Student: How can a small binder hold a surface where oily side chains lie among charges and exposed backbone groups? Covering hydrocarbon is favorable, but taking water away from a polar group has a cost. The target here is a bacterial methylmalonyl-CoA epimerase.

Its sequence is: MIRKIDHIGIAVADAAAALKVFRDALGLELVGTEPVPSQKLVSYHLRVGESNLELLVPSDPESVIARFLEKRGPGIHHIALAVEDIAAEVERMKAAGLQPLAEKPSLGAGGKQVLFFHPQTTGGVLLELCQGSDGAEDGRSGPPA

The starting minibinder, 74 residues long, is: SEEEKEEEMEYLYQFYVQQKFQKLYYKYDDGDYDEVERKQEEFKKVAEEILEKFIAKGASIEELEEAFEELMNQ

Tutor: Every structure and outcome we discuss comes from prediction rather than measurement. The binder's first helix supplies most of the interface, running past the target's strand residues Leu101, Ala102 and Ser106 and its helical Val64 and Arg67. Each mutant is compared with the working design, the best binder so far.

Student: What happens with V17F and F21Y in the first helix, plus Y33I in the second?

Tutor: That is a predicted loss, so the starting design stays. Binder Phe17 adds target Leu101 to valine's contact with Ala102, and Ile33 still meets target Gln120. Tyr21 gains a hydrogen bond to target His118 but leaves Pro119. Elsewhere, binder Gln14 loses its hydrogen bond to the target's Lys104 backbone, while Lys44 gains a salt bridge to target Glu103. No single substitution can be blamed.

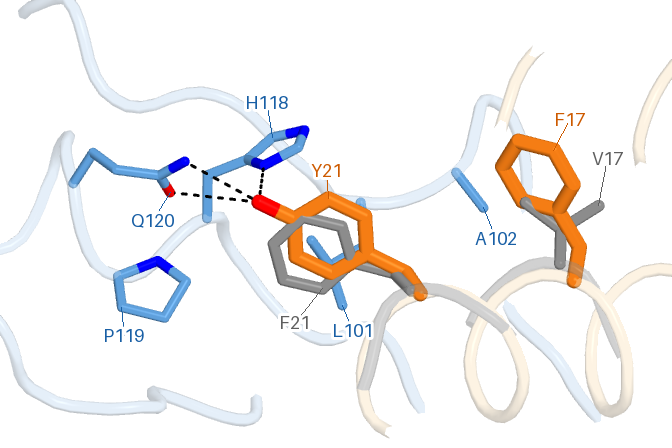
F21Y and V17F near target Leu101, Ala102, His118 and Pro119, with old side chains gray, new ones orange and target residues blue. These views use one predicted model apiece and draw its polar contacts as dashes; the description keeps to bonds found in a majority of the models.

Student: What about Q22L, in the first helix?

Tutor: It is predicted to stabilize the complex, and this mutant becomes the working design. Glutamine lies against target Val64 and Leu126 and hydrogen-bonds to His77. Leucine gives up that bond, keeps those nonpolar neighbors and also reaches Leu101. Hydrocarbon probably suits such oily surroundings better than an amide that must shed water to enter.

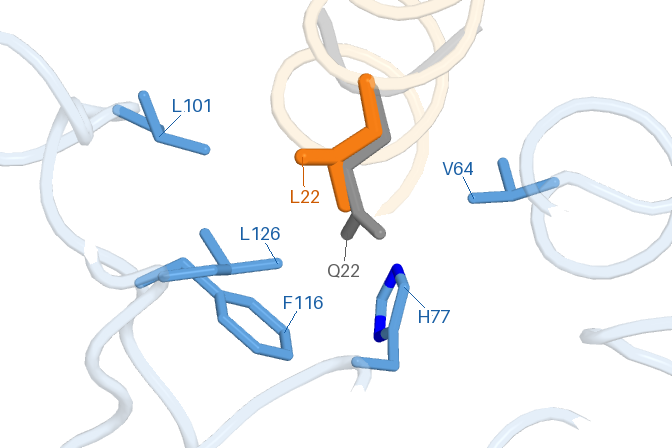
Q22L among target Val64, His77, Leu101 and Leu126.

Student: And Q18V, a turn earlier?

Tutor: The result is a predicted loss. Binder Gln18 rests against target Leu101, Ala102 and Leu115 while hydrogen-bonding to Ser106 and the backbone of Phe116. Valine touches only Leu101 and Phe116, and its side chain cannot form hydrogen bonds. Binder Leu22 also loses target Leu101. Valine may be too short, too nonpolar, or both.

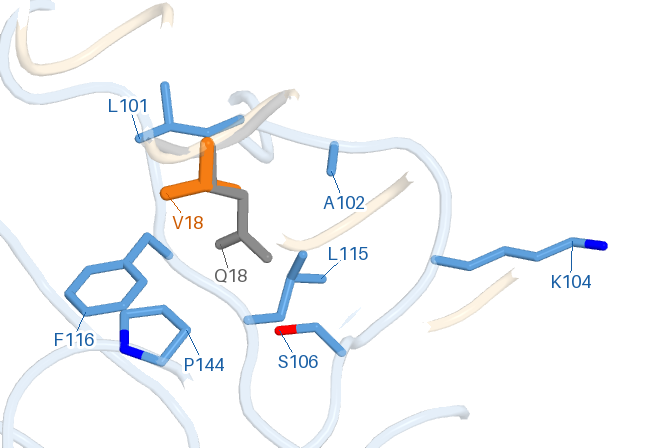
Q18V beside target Leu101, Ser106, Leu115 and Phe116.

Student: How does Q18I fare?

Tutor: It is predicted to destabilize the complex greatly. Isoleucine contacts target Leu101, Ala102 and Phe116, but glutamine's hydrogen bonds are gone. Binder Gln14 also loses its bond to the target's Lys104 backbone, and Leu22 parts from target Leu101. Extra hydrocarbon apparently cannot replace an amide that satisfies the polar groups here.

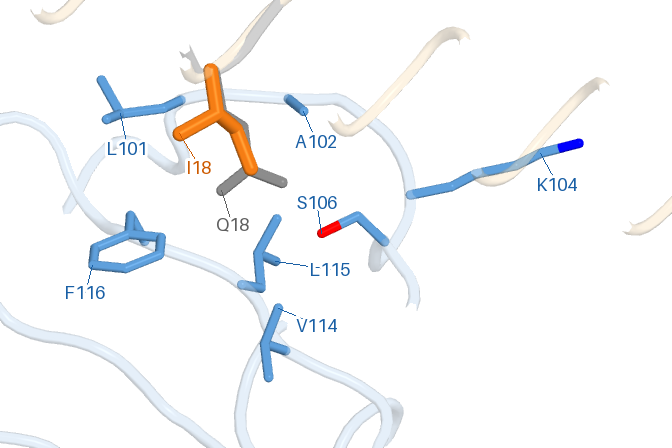
Q18I with target Leu101, Ala102, Ser106 and Phe116.

Student: What does Y11M do, earlier along the helix?

Tutor: Predicted binding is about the same, so it is not adopted. Methionine keeps tyrosine's contacts with target Ser106 and Leu107 but drops Pro105. Binder Gln14 meanwhile gains contact with target Ala102 and a hydrogen bond to the Glu103 backbone. The aromatic ring seems dispensable.

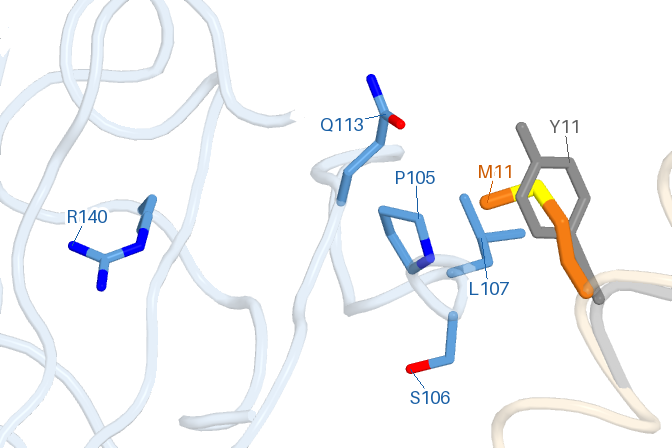
Y11M next to target Pro105, Ser106 and Leu107.

Student: Suppose Y11M comes with E63D and F68Y in the third helix?

Tutor: The prediction is neutral, and the working design stands. Binder positions 63 and 68 have no lasting contact with the target before or after. Met11 again lies against target Ser106 and Leu107. New hydrogen bonds, from binder Gln14 to the target's Glu103 backbone and from binder Tyr33 to target Gln120, bring no evident benefit.

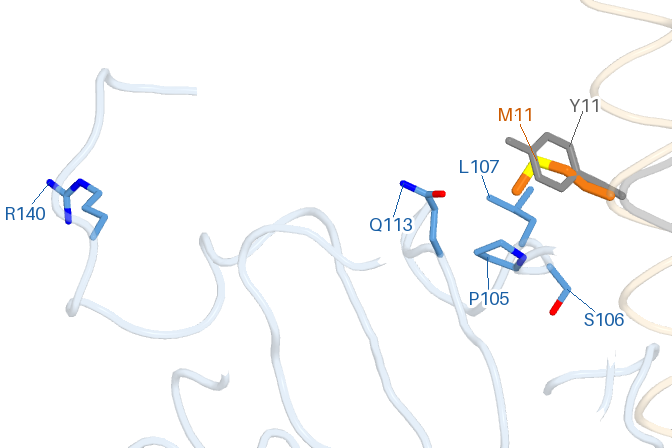
Y11M in this combination, alongside target Pro105, Ser106 and Leu107.

Student: How about E8Q, V17K and Y33H together?

Tutor: They give neither a predicted gain nor a loss. Binder position 8 stays out of the interface, and His33 keeps tyrosine's contact with target Gln120. Lys17 still touches target Ala102, and both it and binder Lys44 form salt bridges with target Glu103. Those attractions may only repay the cost of drawing charges away from water.

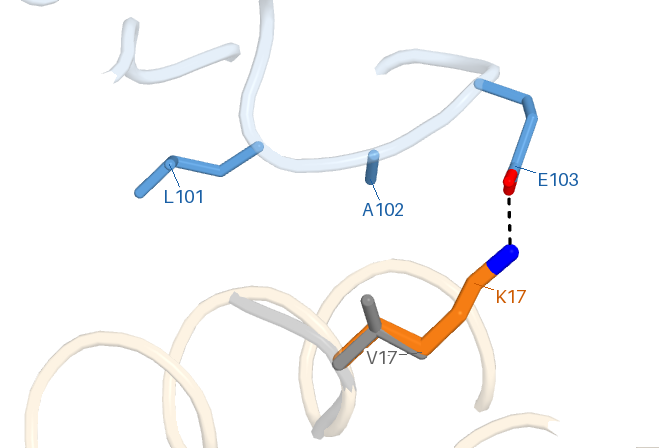
V17K near target Leu101, Ala102 and Glu103.

Student: What follows from L22P?

Tutor: A large predicted loss. Leucine nestles among target Val64, Leu101 and Leu126, whereas the proline mutant cannot be placed reliably on the target, so its contacts are unknown. Proline lacks the backbone hydrogen that a helix uses for bonding, and it probably distorts the main binding helix.

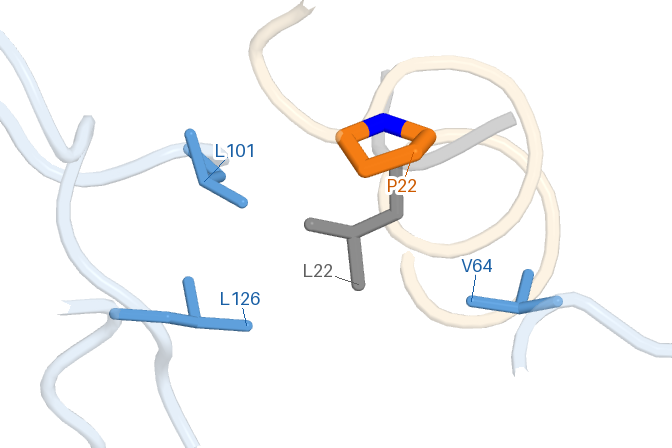
L22P superimposed on the earlier design's pose, with target Val64, Leu101 and Leu126.

Student: And Q18R, with D30E in the loop and E65M in the third helix?

Tutor: This mutant is predicted to destabilize the complex severely. Arg18 touches only target Phe116, without glutamine's hydrogen bonds. Glu30 loses aspartate's glancing contact with target Arg72, and binder position 65 remains unengaged. Binder Val17 leaves target Ala102, although Lys23 gains a bond to the target's Glu62 backbone. Given the valine and isoleucine results, losing Gln18 is the likeliest cause, but this mutant does not isolate it.

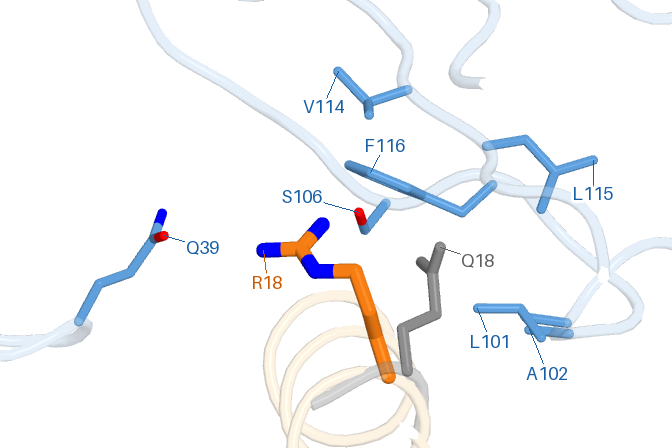
Q18R amid target Leu101, Ser106, Leu115 and Phe116.

Student: What about K27Q, at the end of the first helix?

Tutor: Predicted stability is essentially unchanged. Lysine only grazes target Lys71, and glutamine finds no regular partner. Any repulsion between the lysines is probably too weak for its removal to matter.

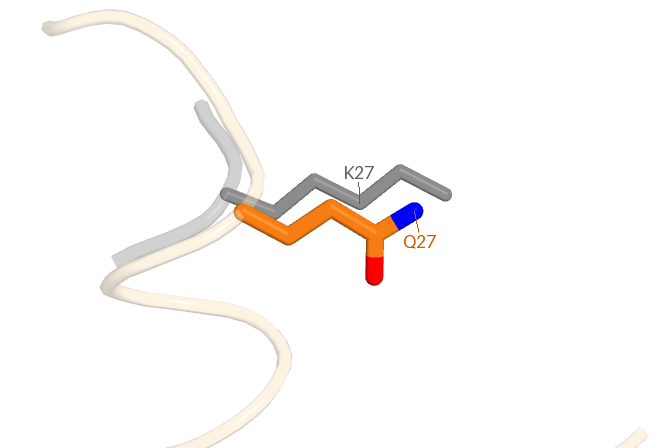
K27Q, with no target residue near enough to be drawn.

Student: How does Q14Y, in the same helix, turn out?

Tutor: It comes out level in the prediction and is not kept. Tyrosine gives up glutamine's hydrogen bond to the target's Lys104 backbone, still touches Lys104 and Ser106, and spreads onto Ala102 and Glu103. Broader contact may roughly balance the lost bond.

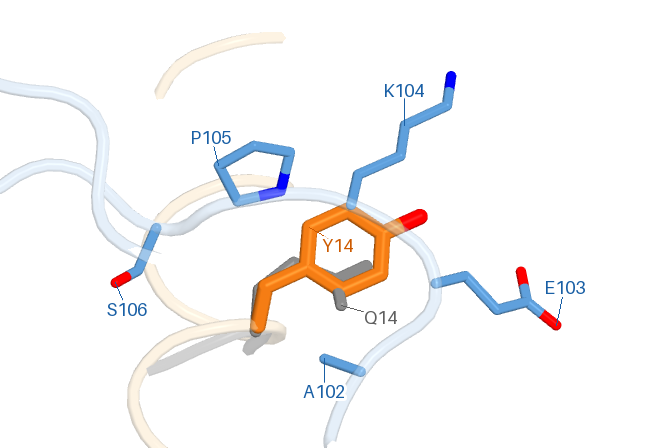
Q14Y beside target Ala102, Glu103, Lys104 and Ser106.

Student: And K27S?

Tutor: There is no appreciable predicted change. Serine replaces the faint contact with target Lys71 with a hydrogen bond to target Arg67. At the rim of an interface, water can probably serve that arginine equally well.

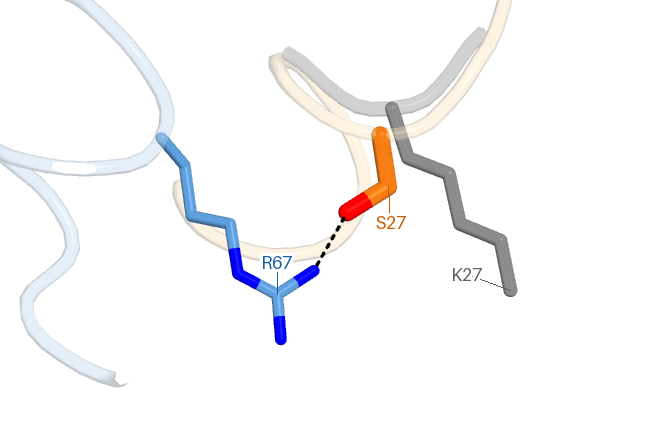
K27S with target Arg67.

Student: What comes of Y11L, Q14R and Y25R, all in the first helix?

Tutor: Together they bring a large predicted loss. Leu11 keeps target Ser106 and Leu107 but drops Pro105. Arg14 leaves target Ser106 and bonds to the backbone of Pro105 instead of Lys104. Arg25 retains tyrosine's contact with target Pro119 but puts a positive charge near Arg72, and binder Val17 loses target Ala102. Repulsion plausibly contributes, though the substitutions cannot be separated.

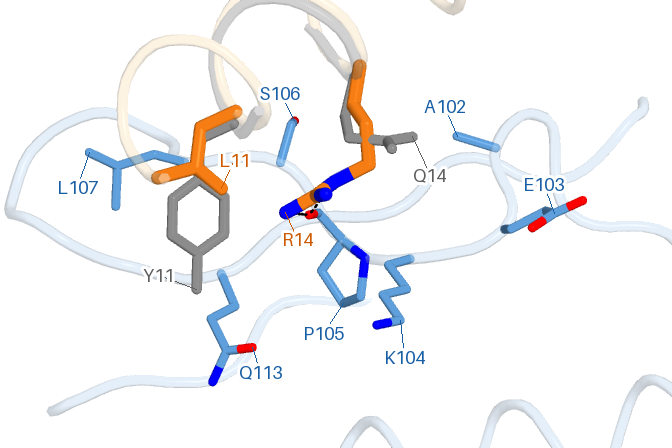
Y11L and Q14R along target Lys104, Pro105, Ser106 and Leu107.

Student: What about E8L, Y11L and F21K, on that same helix?

Tutor: They are predicted to destabilize the complex sharply, and no trustworthy bound arrangement emerges. In the working design, Glu8 has no steady partner, Tyr11 covers target Pro105 through Leu107, and Phe21 meets target Leu101 and His118. Putting a charge where that ring sits could be costly, but there are no new contacts to confirm this, and Y11L is never tested alone.

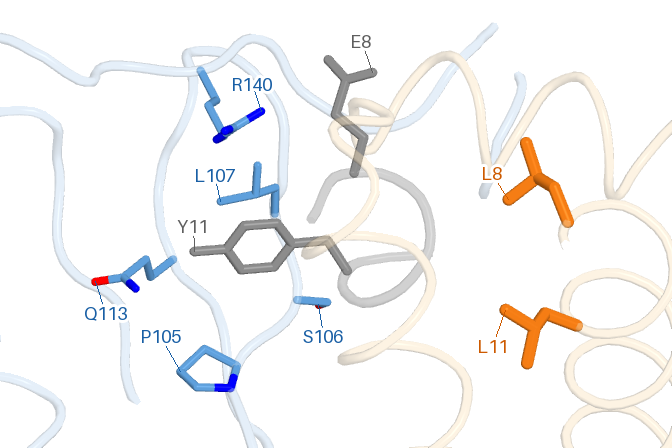
Y11L and E8L superimposed on the earlier design's pose, with target Pro105, Ser106 and Leu107.

Student: How does F15H do, midway along the helix?

Tutor: Predicted binding holds steady, so phenylalanine stays. Its ring lies against target Ser38 and Gln39. Histidine keeps Ser38 and hydrogen-bonds to its backbone but lets go of Gln39, apparently an even trade.

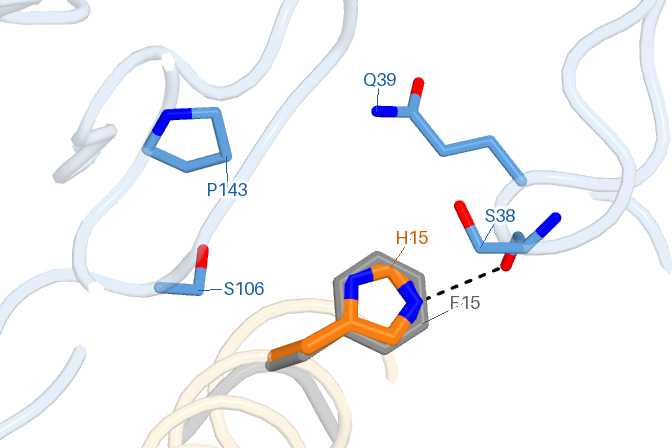
F15H near target Ser38 and Gln39.

Student: And Y11M, Q14Y and F15G together?

Tutor: This is a predicted gain, and the mutant becomes the working design. Met11 keeps target Ser106 and Leu107, while Tyr14 trades glutamine's backbone bond for a spread across target Ala102, Glu103 and Lys104. Gly15 gives up target Ser38 and Gln39 and merely brushes Ser106. Binder Lys23 adds a hydrogen bond to the target's Glu62 backbone. Y11M and Q14Y are each neutral alone, and F15G is never isolated, so either glycine or the combination could be responsible. Removing the ring might let the helix settle differently, but the contacts do not establish that.

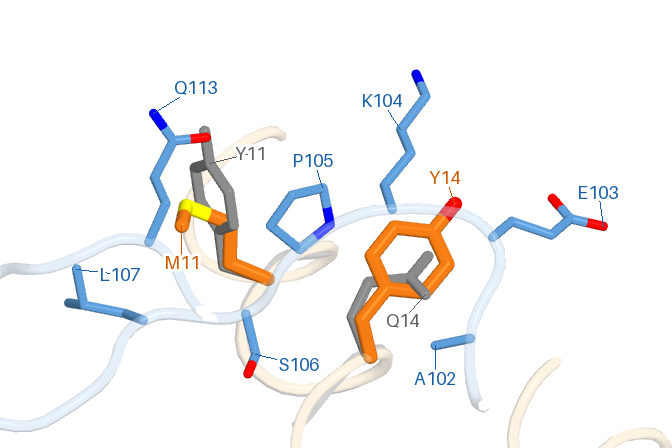
Q14Y and Y11M along target Ala102 through Leu107.

Student: Which design is best overall?

Tutor: The one carrying Y11M, Q14Y, F15G and Q22L, a large predicted gain over the start, with a confidently modelled interface.

Its sequence is: SEEEKEEEMEMLYYGYVQQKFLKLYYKYDDGDYDEVERKQEEFKKVAEEILEKFIAKGASIEELEEAFEELMNQ

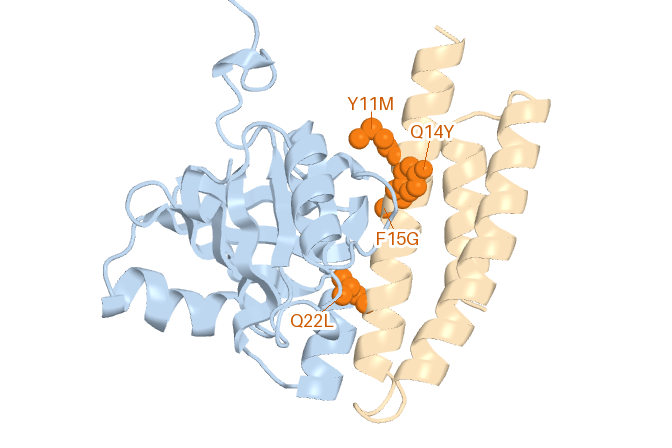
The final complex, with the target pale blue, the binder pale orange and side chains that differ from the start as orange spheres.

Student: So what does this target want from a binder?

Tutor: The predictions favor an unbroken helix with polar and nonpolar anchors a turn apart. Binder Gln18 offers an amide to target Ser106 and the Phe116 backbone, while Leu22 offers hydrocarbon to target Val64, Leu101 and Leu126. Aromatic rings surround them in the model: Phe21 against target Leu101 and His118, Tyr25 against target Pro119, and Tyr26 against target Phe68 and His77. Binder Lys23, Asp29 and Glu69 pair with target Glu62, Lys71 and Lys40, respectively. None of those rings or charges is tested individually.

Methionine, tyrosine and glycine are favored as a set at binder positions 11, 14 and 15, whereas extra polar contacts from positions 17, 27 and 33 show no predicted benefit. The predictions argue against branched hydrocarbon at 18 and proline at 22. More tentatively, since the evidence comes from combined substitutions, they also disfavor positive charges at 18, 21 and 25.